How does a protein grip a surface where a bulky aromatic ring sits among charged side chains? The ring offers greasy surface to cover, while every charge that gets buried needs a partner to replace the water it loses. The target here, the FAD assembly factor SdhE from Gammaproteobacteria, poses this problem to a nanobody. The structures are predictions, and every verdict on binding is calculated from their interfaces rather than measured.

Target sequence: MRTATRSARLRWMCRRGMKELDVLLEAFLEDHGAALEAGGWPQFEEFLQEEDDRLWAWIQGQVRPPEERYQELLEALHGRA

Starting nanobody: QVQLQESGGGLVQAGGSLRLSCAASGSSFSRDNVGWYRQAPGKEREFVAGILYDGDTVYADSVKGRFTISRDNAKNTVYLQMNSLKPEDTAVYYCAVYVLYSLSGGYDDSDKRLYWGQGTQVTVSS

Modelled complex:
Amino acid sequence: MRTATRSARLRWMCRRGMKELDVLLEAFLEDHGAALEAGGWPQFEEFLQEEDDRLWAWIQGQVRPPEERYQELLEALHGRA
Amino acid sequence: QVQLQESGGGLVQAGGSLRLSCAASGSSFSRDNVGWYRQAPGKEREFVAGILYDGDTVYADSVKGRFTISRDNAKNTVYLQMNSLKPEDTAVYYCAVYVLYSLSGGYDDSDKRLYWGQGTQVTVSS
């Protein structure tokens, strides 16, 4: 079942108060809105549970996440996918 | 450590209104995103409404125009005004905090940012 509830929840989770990260996360929500509503990116909510500094280090390529399933997410967040 | 207490639930006829309150103790949530989820019997917990740290609000489509979330930082309390209630709104309603700051200072290395209250029952009868 497709649910519009996911979009609202994700906006609630993605506005975090670190401006650099907020910009990337909100752009991801815009760019991938249709996929998210269809159930794509099933790892995203778990990814968002991580601390801002750690997410930012992964996005900047300074540290590799232990979870291989986050690599596609990080490429999309980089804005080059 | 934040502790969340919901109140304001009860039994109401369809078309009626209720206002839920979520009060925090132990710490302030004025810098966090605060929201409401609900869980009907046999269903997964679903997002209802949220207020962001900067005052913006978001709503699930099923409640837009009927529910209003607000925050009173002086009372460390978030409210959910529920109007035009329908039987399908029947659920246990949970206050939730998505913690934005101070996680690194005093907690273990868990990935958990989402914290829940105990829940308050809302029952809408026909």

Residues are numbered sequentially along each chain, not by an antibody scheme. The site includes the target's helical W12 and M13, the loop residues R15, R16 and G17, and a second stretch from L48 to the acidic E50 and E51. Every mutation is in the nanobody, and each trial is compared with the baseline, the best design so far.

Q: Trial 1 puts a ring into CDR1 and takes one out of CDR3. How does N33Y/Y98L fare?

A: It ranks far lower. N33 lay against target W12 and hydrogen-bonded to the backbone of W12 and R15, while Y98 covered target W12 and M13 and bonded to R16 and the L48 backbone. The variant has no reliable pose, so neither loss can be singled out.

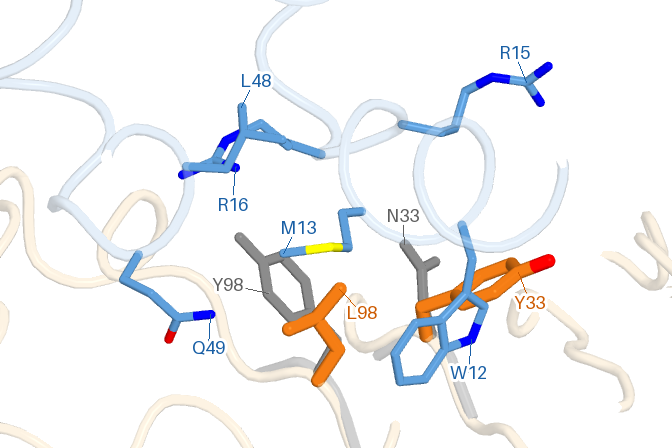
N33Y/Y98L on the baseline pose near target W12, M13, R15 and R16, with old side chains gray, new ones orange and target residues blue. Here and below, any dashes link polar atoms that lie close in one sampled model; some don't hold up in repeat predictions, and the text doesn't count them.

Q: What about two hydrophobic side chains in CDR1, N33I/G35M?

A: The pair is predicted to bind far worse. Isoleucine cannot make the side-chain hydrogen bonds of N33, and methionine needs room where G35 only grazed target W12. Either could matter, but the placement is too uncertain to tell.

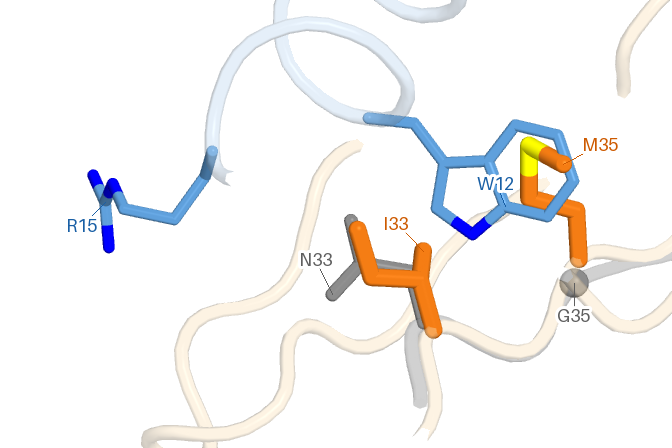
N33I/G35M laid onto the baseline pose beside target W12 and R15.

Q: Next, G35V/D111E adds a branched side chain to CDR1 and lengthens an acid in CDR3. What follows?

A: The change is computed to be very unfavorable, and no dependable complex emerges. D111 had no lasting target contact, so suspicion falls on valine crowding target W12, though the pairing leaves this unproven.

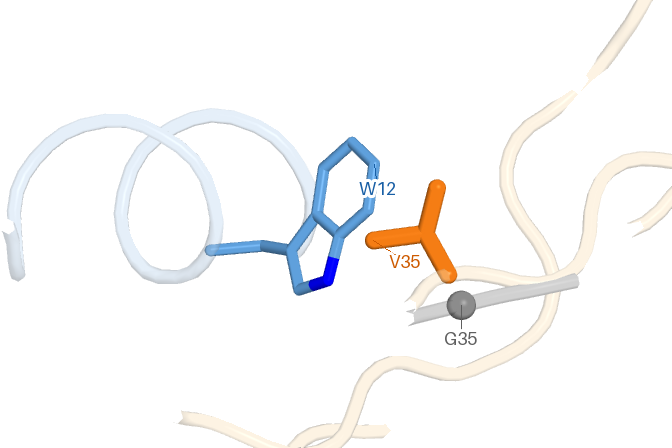
G35V overlaid on the baseline pose at target W12.

Q: How does isoleucine do in both CDR1 and CDR3, as N33I/Y98I?

A: This design ranks far below the baseline. It gives up the N33 amide and the Y98 ring, both of which touched target W12. With no trustworthy pose, lost hydrogen bonds and poor shape cannot be told apart.

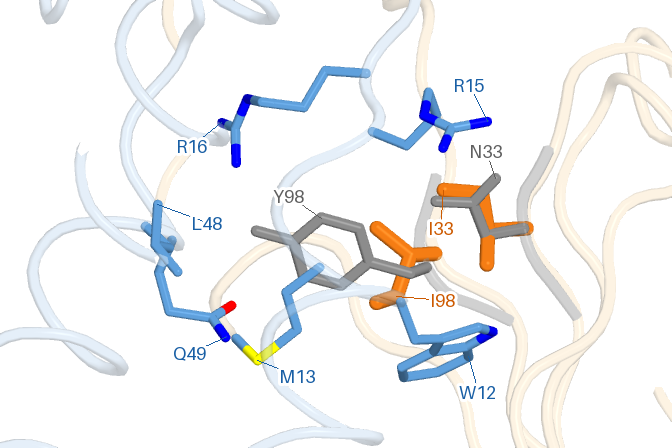
N33I/Y98I on the baseline pose, with target W12, M13, R15, R16 and L48.

Q: D56S/Y101L removes a charge from CDR2 and a ring from CDR3. What is the result?

A: Predicted binding is far weaker, with the pose left unsettled. D56 formed a salt bridge with target R15, whereas Y101 had no consistent contact. Losing the charge pair is the simpler inference, although Y101 might help shape its loop.

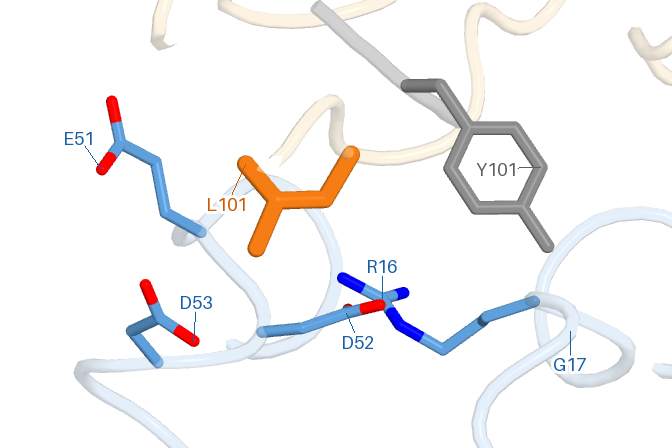
Y101L near target R16, G17, E51 and D52.

Q: Trial 6 alters two CDR3 residues, A96T/D111L. Where does it rank?

A: Far lower, and it lacks a credible pose. A96 rested against target W12, where a branched threonine may not fit. D111 had no regular partner on the target, but making it greasy could disturb the loop.

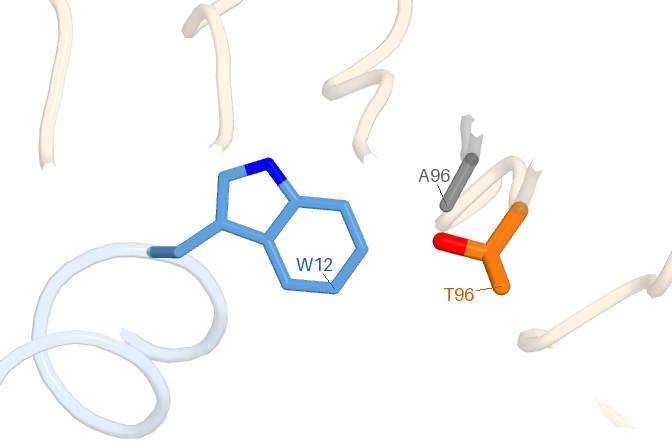
A96T beside target W12.

Q: What happens when Y98F removes a single hydroxyl from CDR3?

A: The nanobody is predicted to bind better, and Y98F enters the baseline. The hydrogen bonds to target R16 and the L48 backbone disappear, but the ring still packs on W12 and M13. Perhaps those bonds did not repay the cost of stripping water from the hydroxyl. A hydrogen bond in a model is not automatically a net gain.

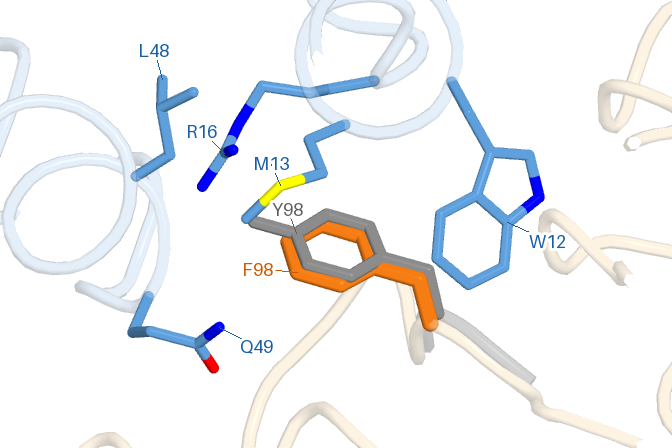
Y98F among target W12, M13, R16, L48 and Q49.

Q: G35E/G50V gives side chains to glycines in CDR1 and CDR2. How does it compare?

A: It is computed to be strongly unfavorable. Both glycines only brushed target W12, and the variant cannot be placed with confidence. Their slight contact may mean that they leave room for the ring, which added bulk or charge would spoil.

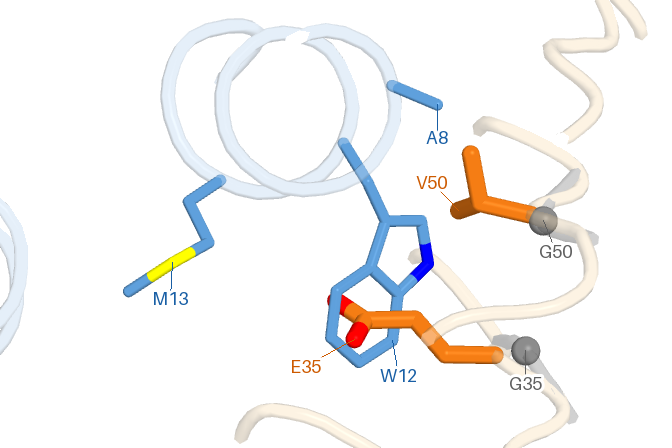
G35E/G50V laid onto the baseline pose near target A8, W12 and M13.

Q: What do the CDR3 mutations F98L/S110K do?

A: They rank far lower. L98 still touches target W12 and M13, while K110 loses the faint contact serine had with target E46, Q49 and E50. Elsewhere, binder V58 gains contact with W12 and A96 loses it, binder R113 loses its salt bridge to target D52, and binder K64 nears the like-charged target R11. The interface seems to shift, for which either mutation could be responsible.

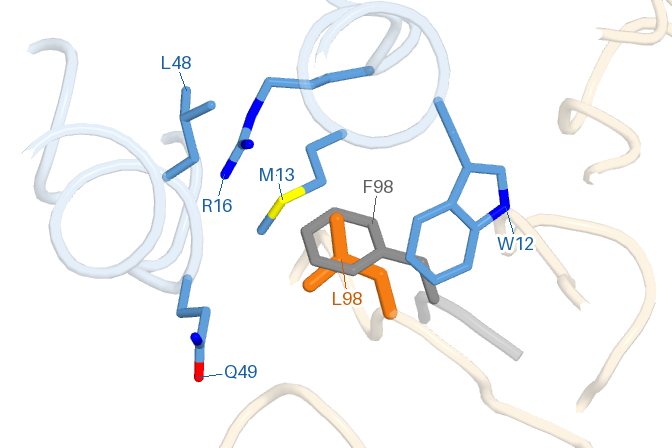
F98L with target W12, M13, R16, L48 and Q49.

Q: How does the design respond to N33P/D54Y, in CDR1 and CDR2?

A: It is predicted to bind far more weakly and has no reliable pose. Proline restricts the backbone and lacks the amide that N33 offered the target backbone. Tyrosine cannot replace the D54 salt bridge, so two links to target R15 are given up at once.

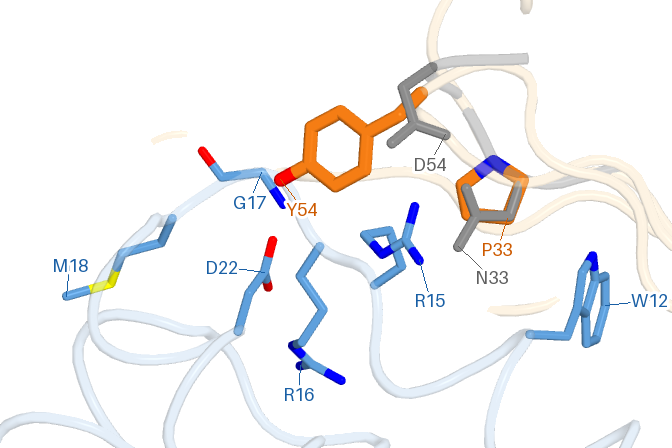
N33P/D54Y overlaid on the baseline pose near target W12, R15, R16 and G17.

Q: Y53N/D54N places two amides side by side in CDR2. What is the verdict?

A: The design falls far down the ranking. N53 hydrogen-bonds to target R15 in place of the ring's packing on R15 and G17. N54 touches R15 without a salt bridge, and binder D56 loses its bridge too. Neutral polar contacts appear a poor trade for the ring and charges together.

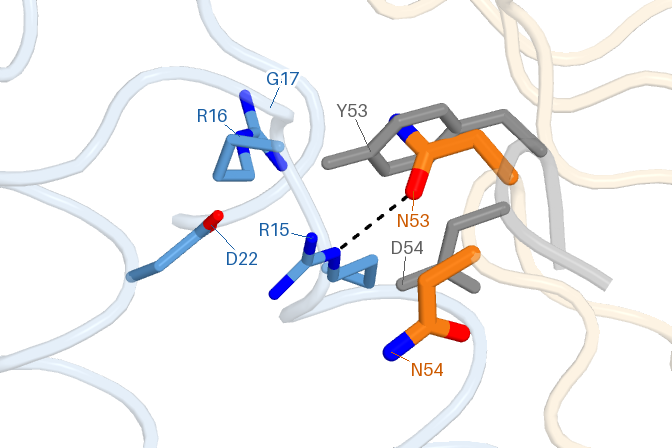
Y53N/D54N with target R15, R16, G17 and D22.

Q: Trial 12 makes conservative swaps in CDR2 and CDR3, L52M/R113K. How do they fare?

A: They are computed to be favorable, and both are carried forward. M52 packs on target W12 and R15 as leucine did. K113 forms a salt bridge with target E51, where arginine paired with D52, and it remains near the like-charged R16. Binder D56 adds packing on R15 and L114 a backbone hydrogen bond to target Q49, while A96 loses contact with W12. The new charge pairing may help, but neither mutation is tested alone.

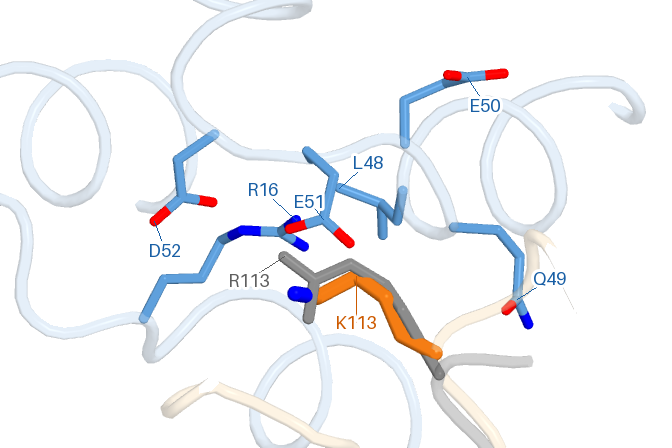
R113K near target R16, Q49, E50, E51 and D52.

Q: G35S/G50A replaces the two glycines with small residues. What comes of it?

A: Predicted binding is much worse, with no convincing pose. Even these modest additions beside target W12 are not tolerated together. Space may be very tight, or the nanobody backbone may need glycine at one of these positions.

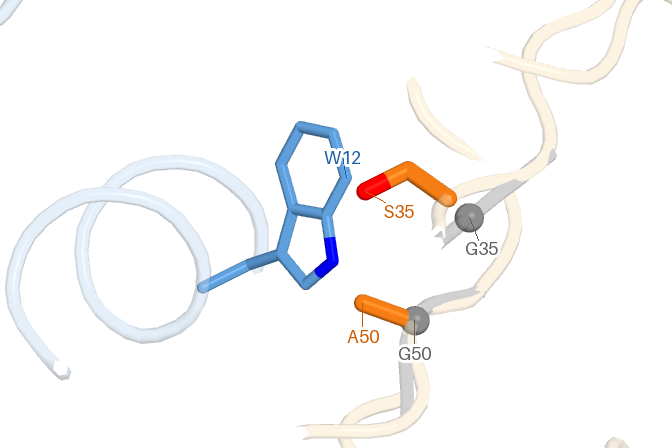
G35S/G50A on the baseline pose beside target W12.

Q: What about Y53F/S102R, dropping a hydroxyl in CDR2 and adding a positive charge in CDR3?

A: This variant is predicted to bind more tightly and becomes the baseline. F53 keeps the packing on target R15 and G17 and extends it to R16. S102 had no stable contact, but R102 lies against target E51 and forms a salt bridge with it. Both gains plausibly contribute, even though binder L114 loses its bond to target Q49.

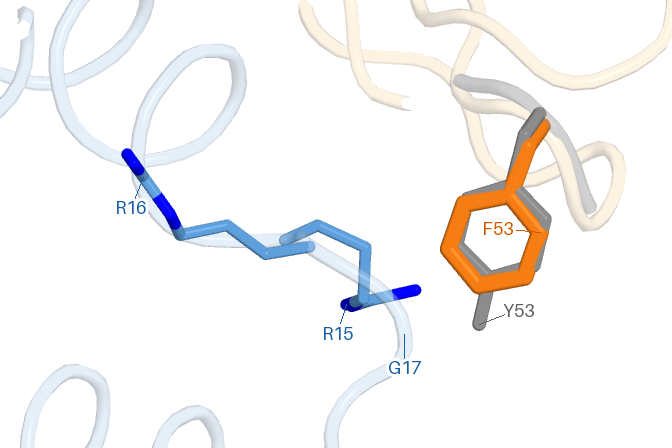
Y53F against target R15, R16 and G17.

Q: V34L/F98L installs leucines in CDR1 and CDR3. Where does that leave the design?

A: It ranks lower. Binder position 34 hydrogen-bonds to target W12 through its backbone, and leucine preserves this. F98 by now touches target R16 as well as W12 and M13, whereas L98 misses R16. Reduced coverage is a possible cause, though V34L may share it.

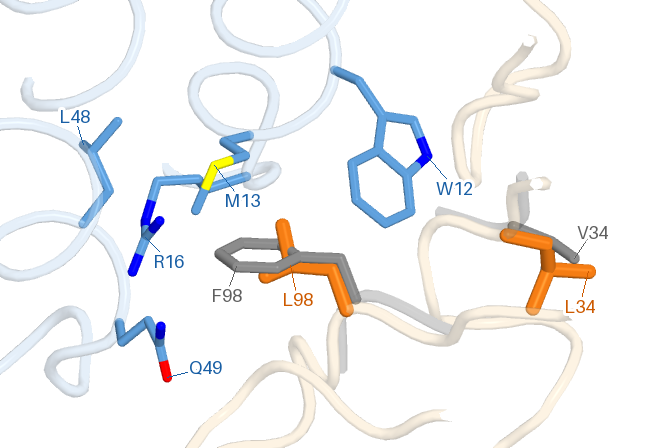
V34L/F98L near target W12, M13, R16 and L48.

Q: D54Y/L114E removes an acid from CDR2 and adds one to CDR3. What is the effect?

A: It is computed to be highly unfavorable, and the pose becomes uncertain. Target R15 loses D54 as a charge partner, while a carboxylate replaces the leucine that packed on target W12. Net charge is unchanged, which suggests that where a charge sits matters.

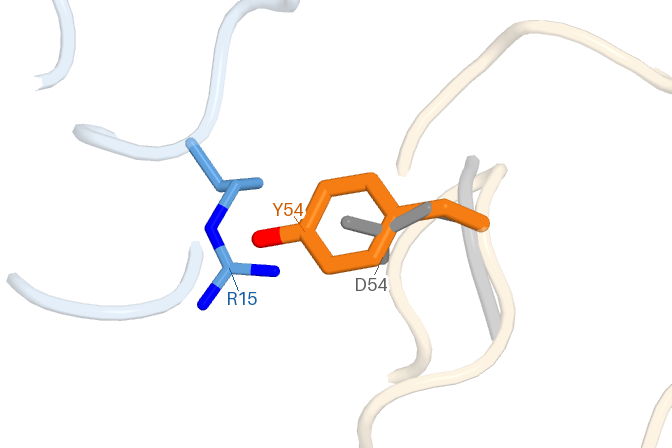
D54Y laid onto the baseline pose at target R15.

Q: N33D/I51V makes small changes to CDR1 and CDR2. How does it rank?

A: Far below the baseline, without a dependable pose. Aspartate has the shape of N33 but cannot donate side-chain hydrogen bonds to the target backbone at W12 and R15. I51 hardly touched W12, making N33D the likelier cause, although valine could alter the nanobody's own packing.

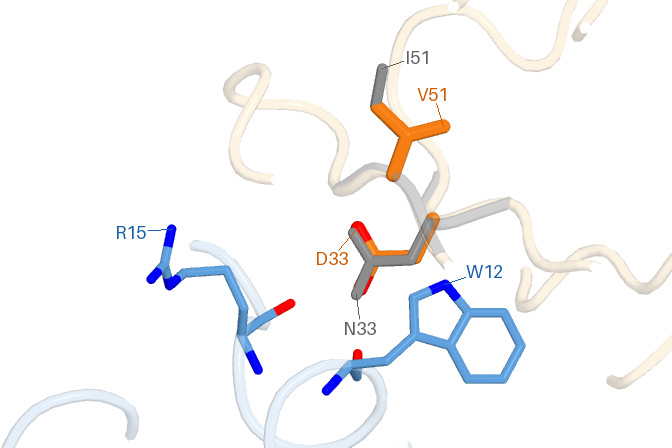
N33D/I51V overlaid on the baseline pose near target W12 and R15.

Q: V34L/R102S enlarges a CDR1 residue and restores serine in CDR3. What happens?

A: The design is predicted to bind worse. L34 keeps the backbone bond to target W12, and binder L114 regains its bond to target Q49, but S102 gives up the packing and salt bridge with target E51. This supports a role for R102, with the caution that V34L is also present.

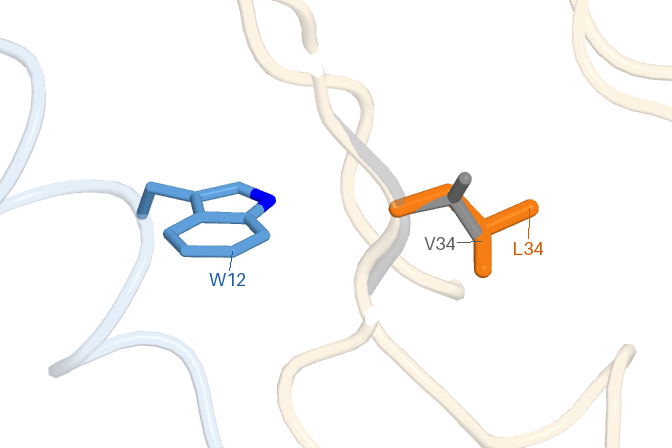
V34L beside target W12.

Q: How does D56H/F98N, with histidine in CDR2 and asparagine in CDR3, compare?

A: It ranks far lower. H56 only skims target R15, where aspartate packed and formed a salt bridge. N98 touches target W12 but no longer M13 or R16. Binder R102 and K113 both lose their bridges to target E51, and new contacts from binder Y101 to target R16, M18 and D52 apparently do not compensate.

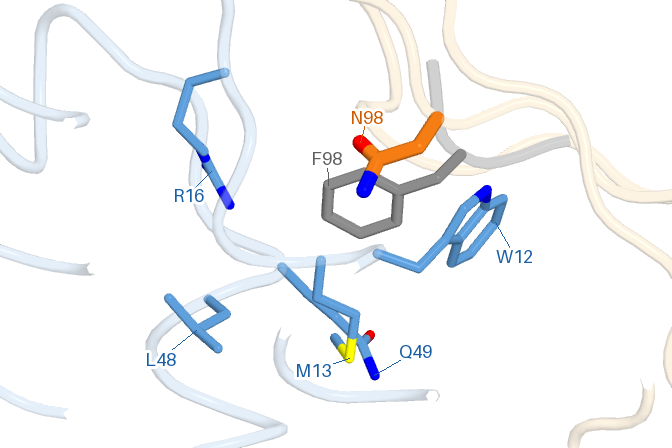
F98N with target W12, M13, R16, L48 and Q49.

The best design comes from trial 14 and carries L52M/Y53F/Y98F/S102R/R113K. It ranks far above the start, and its interface is predicted with confidence.

Final nanobody: QVQLQESGGGLVQAGGSLRLSCAASGSSFSRDNVGWYRQAPGKEREFVAGIMFDGDTVYADSVKGRFTISRDNAKNTVYLQMNSLKPEDTAVYYCAVFVLYRLSGGYDDSDKKLYWGQGTQVTVSS

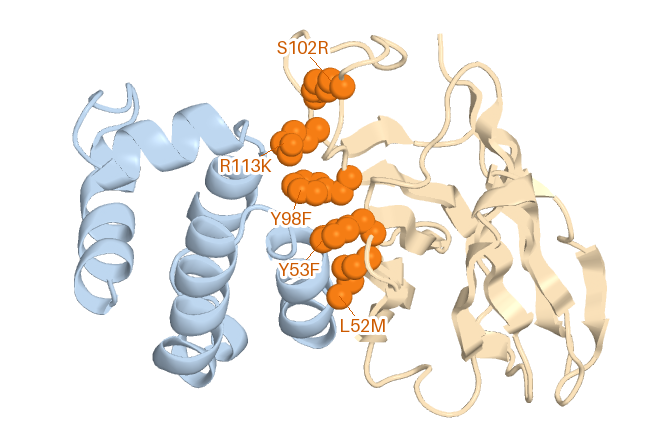
The final complex, with the target pale blue, the nanobody pale orange and side chains that differ from the start as orange spheres.

The predictions favor a close, largely hydrophobic fit around target W12, made by binder Y37, F47, M52, F98 and L114. Phenylalanine at 98 is the one improvement shown in isolation, and all variants with a nonaromatic residue there rank lower. Beside W12, the predictions favor N33, whose amide bonds to the target backbone, and glycine at 35 and 50.

Around this center, they favor matched charges: binder D54 and D56 for target R15, and binder R102 and K113 for target E51. A ring at binder position 53 covers the target loop from R15 to G17.

The changes to avoid, by these predictions, are added bulk or charge next to W12, replacement of N33, loss of the rings at 53 and 98, and removal of the partners of R15 or E51. Most of these were tried only in pairs, so the overall pattern is firmer than the verdict on any single residue.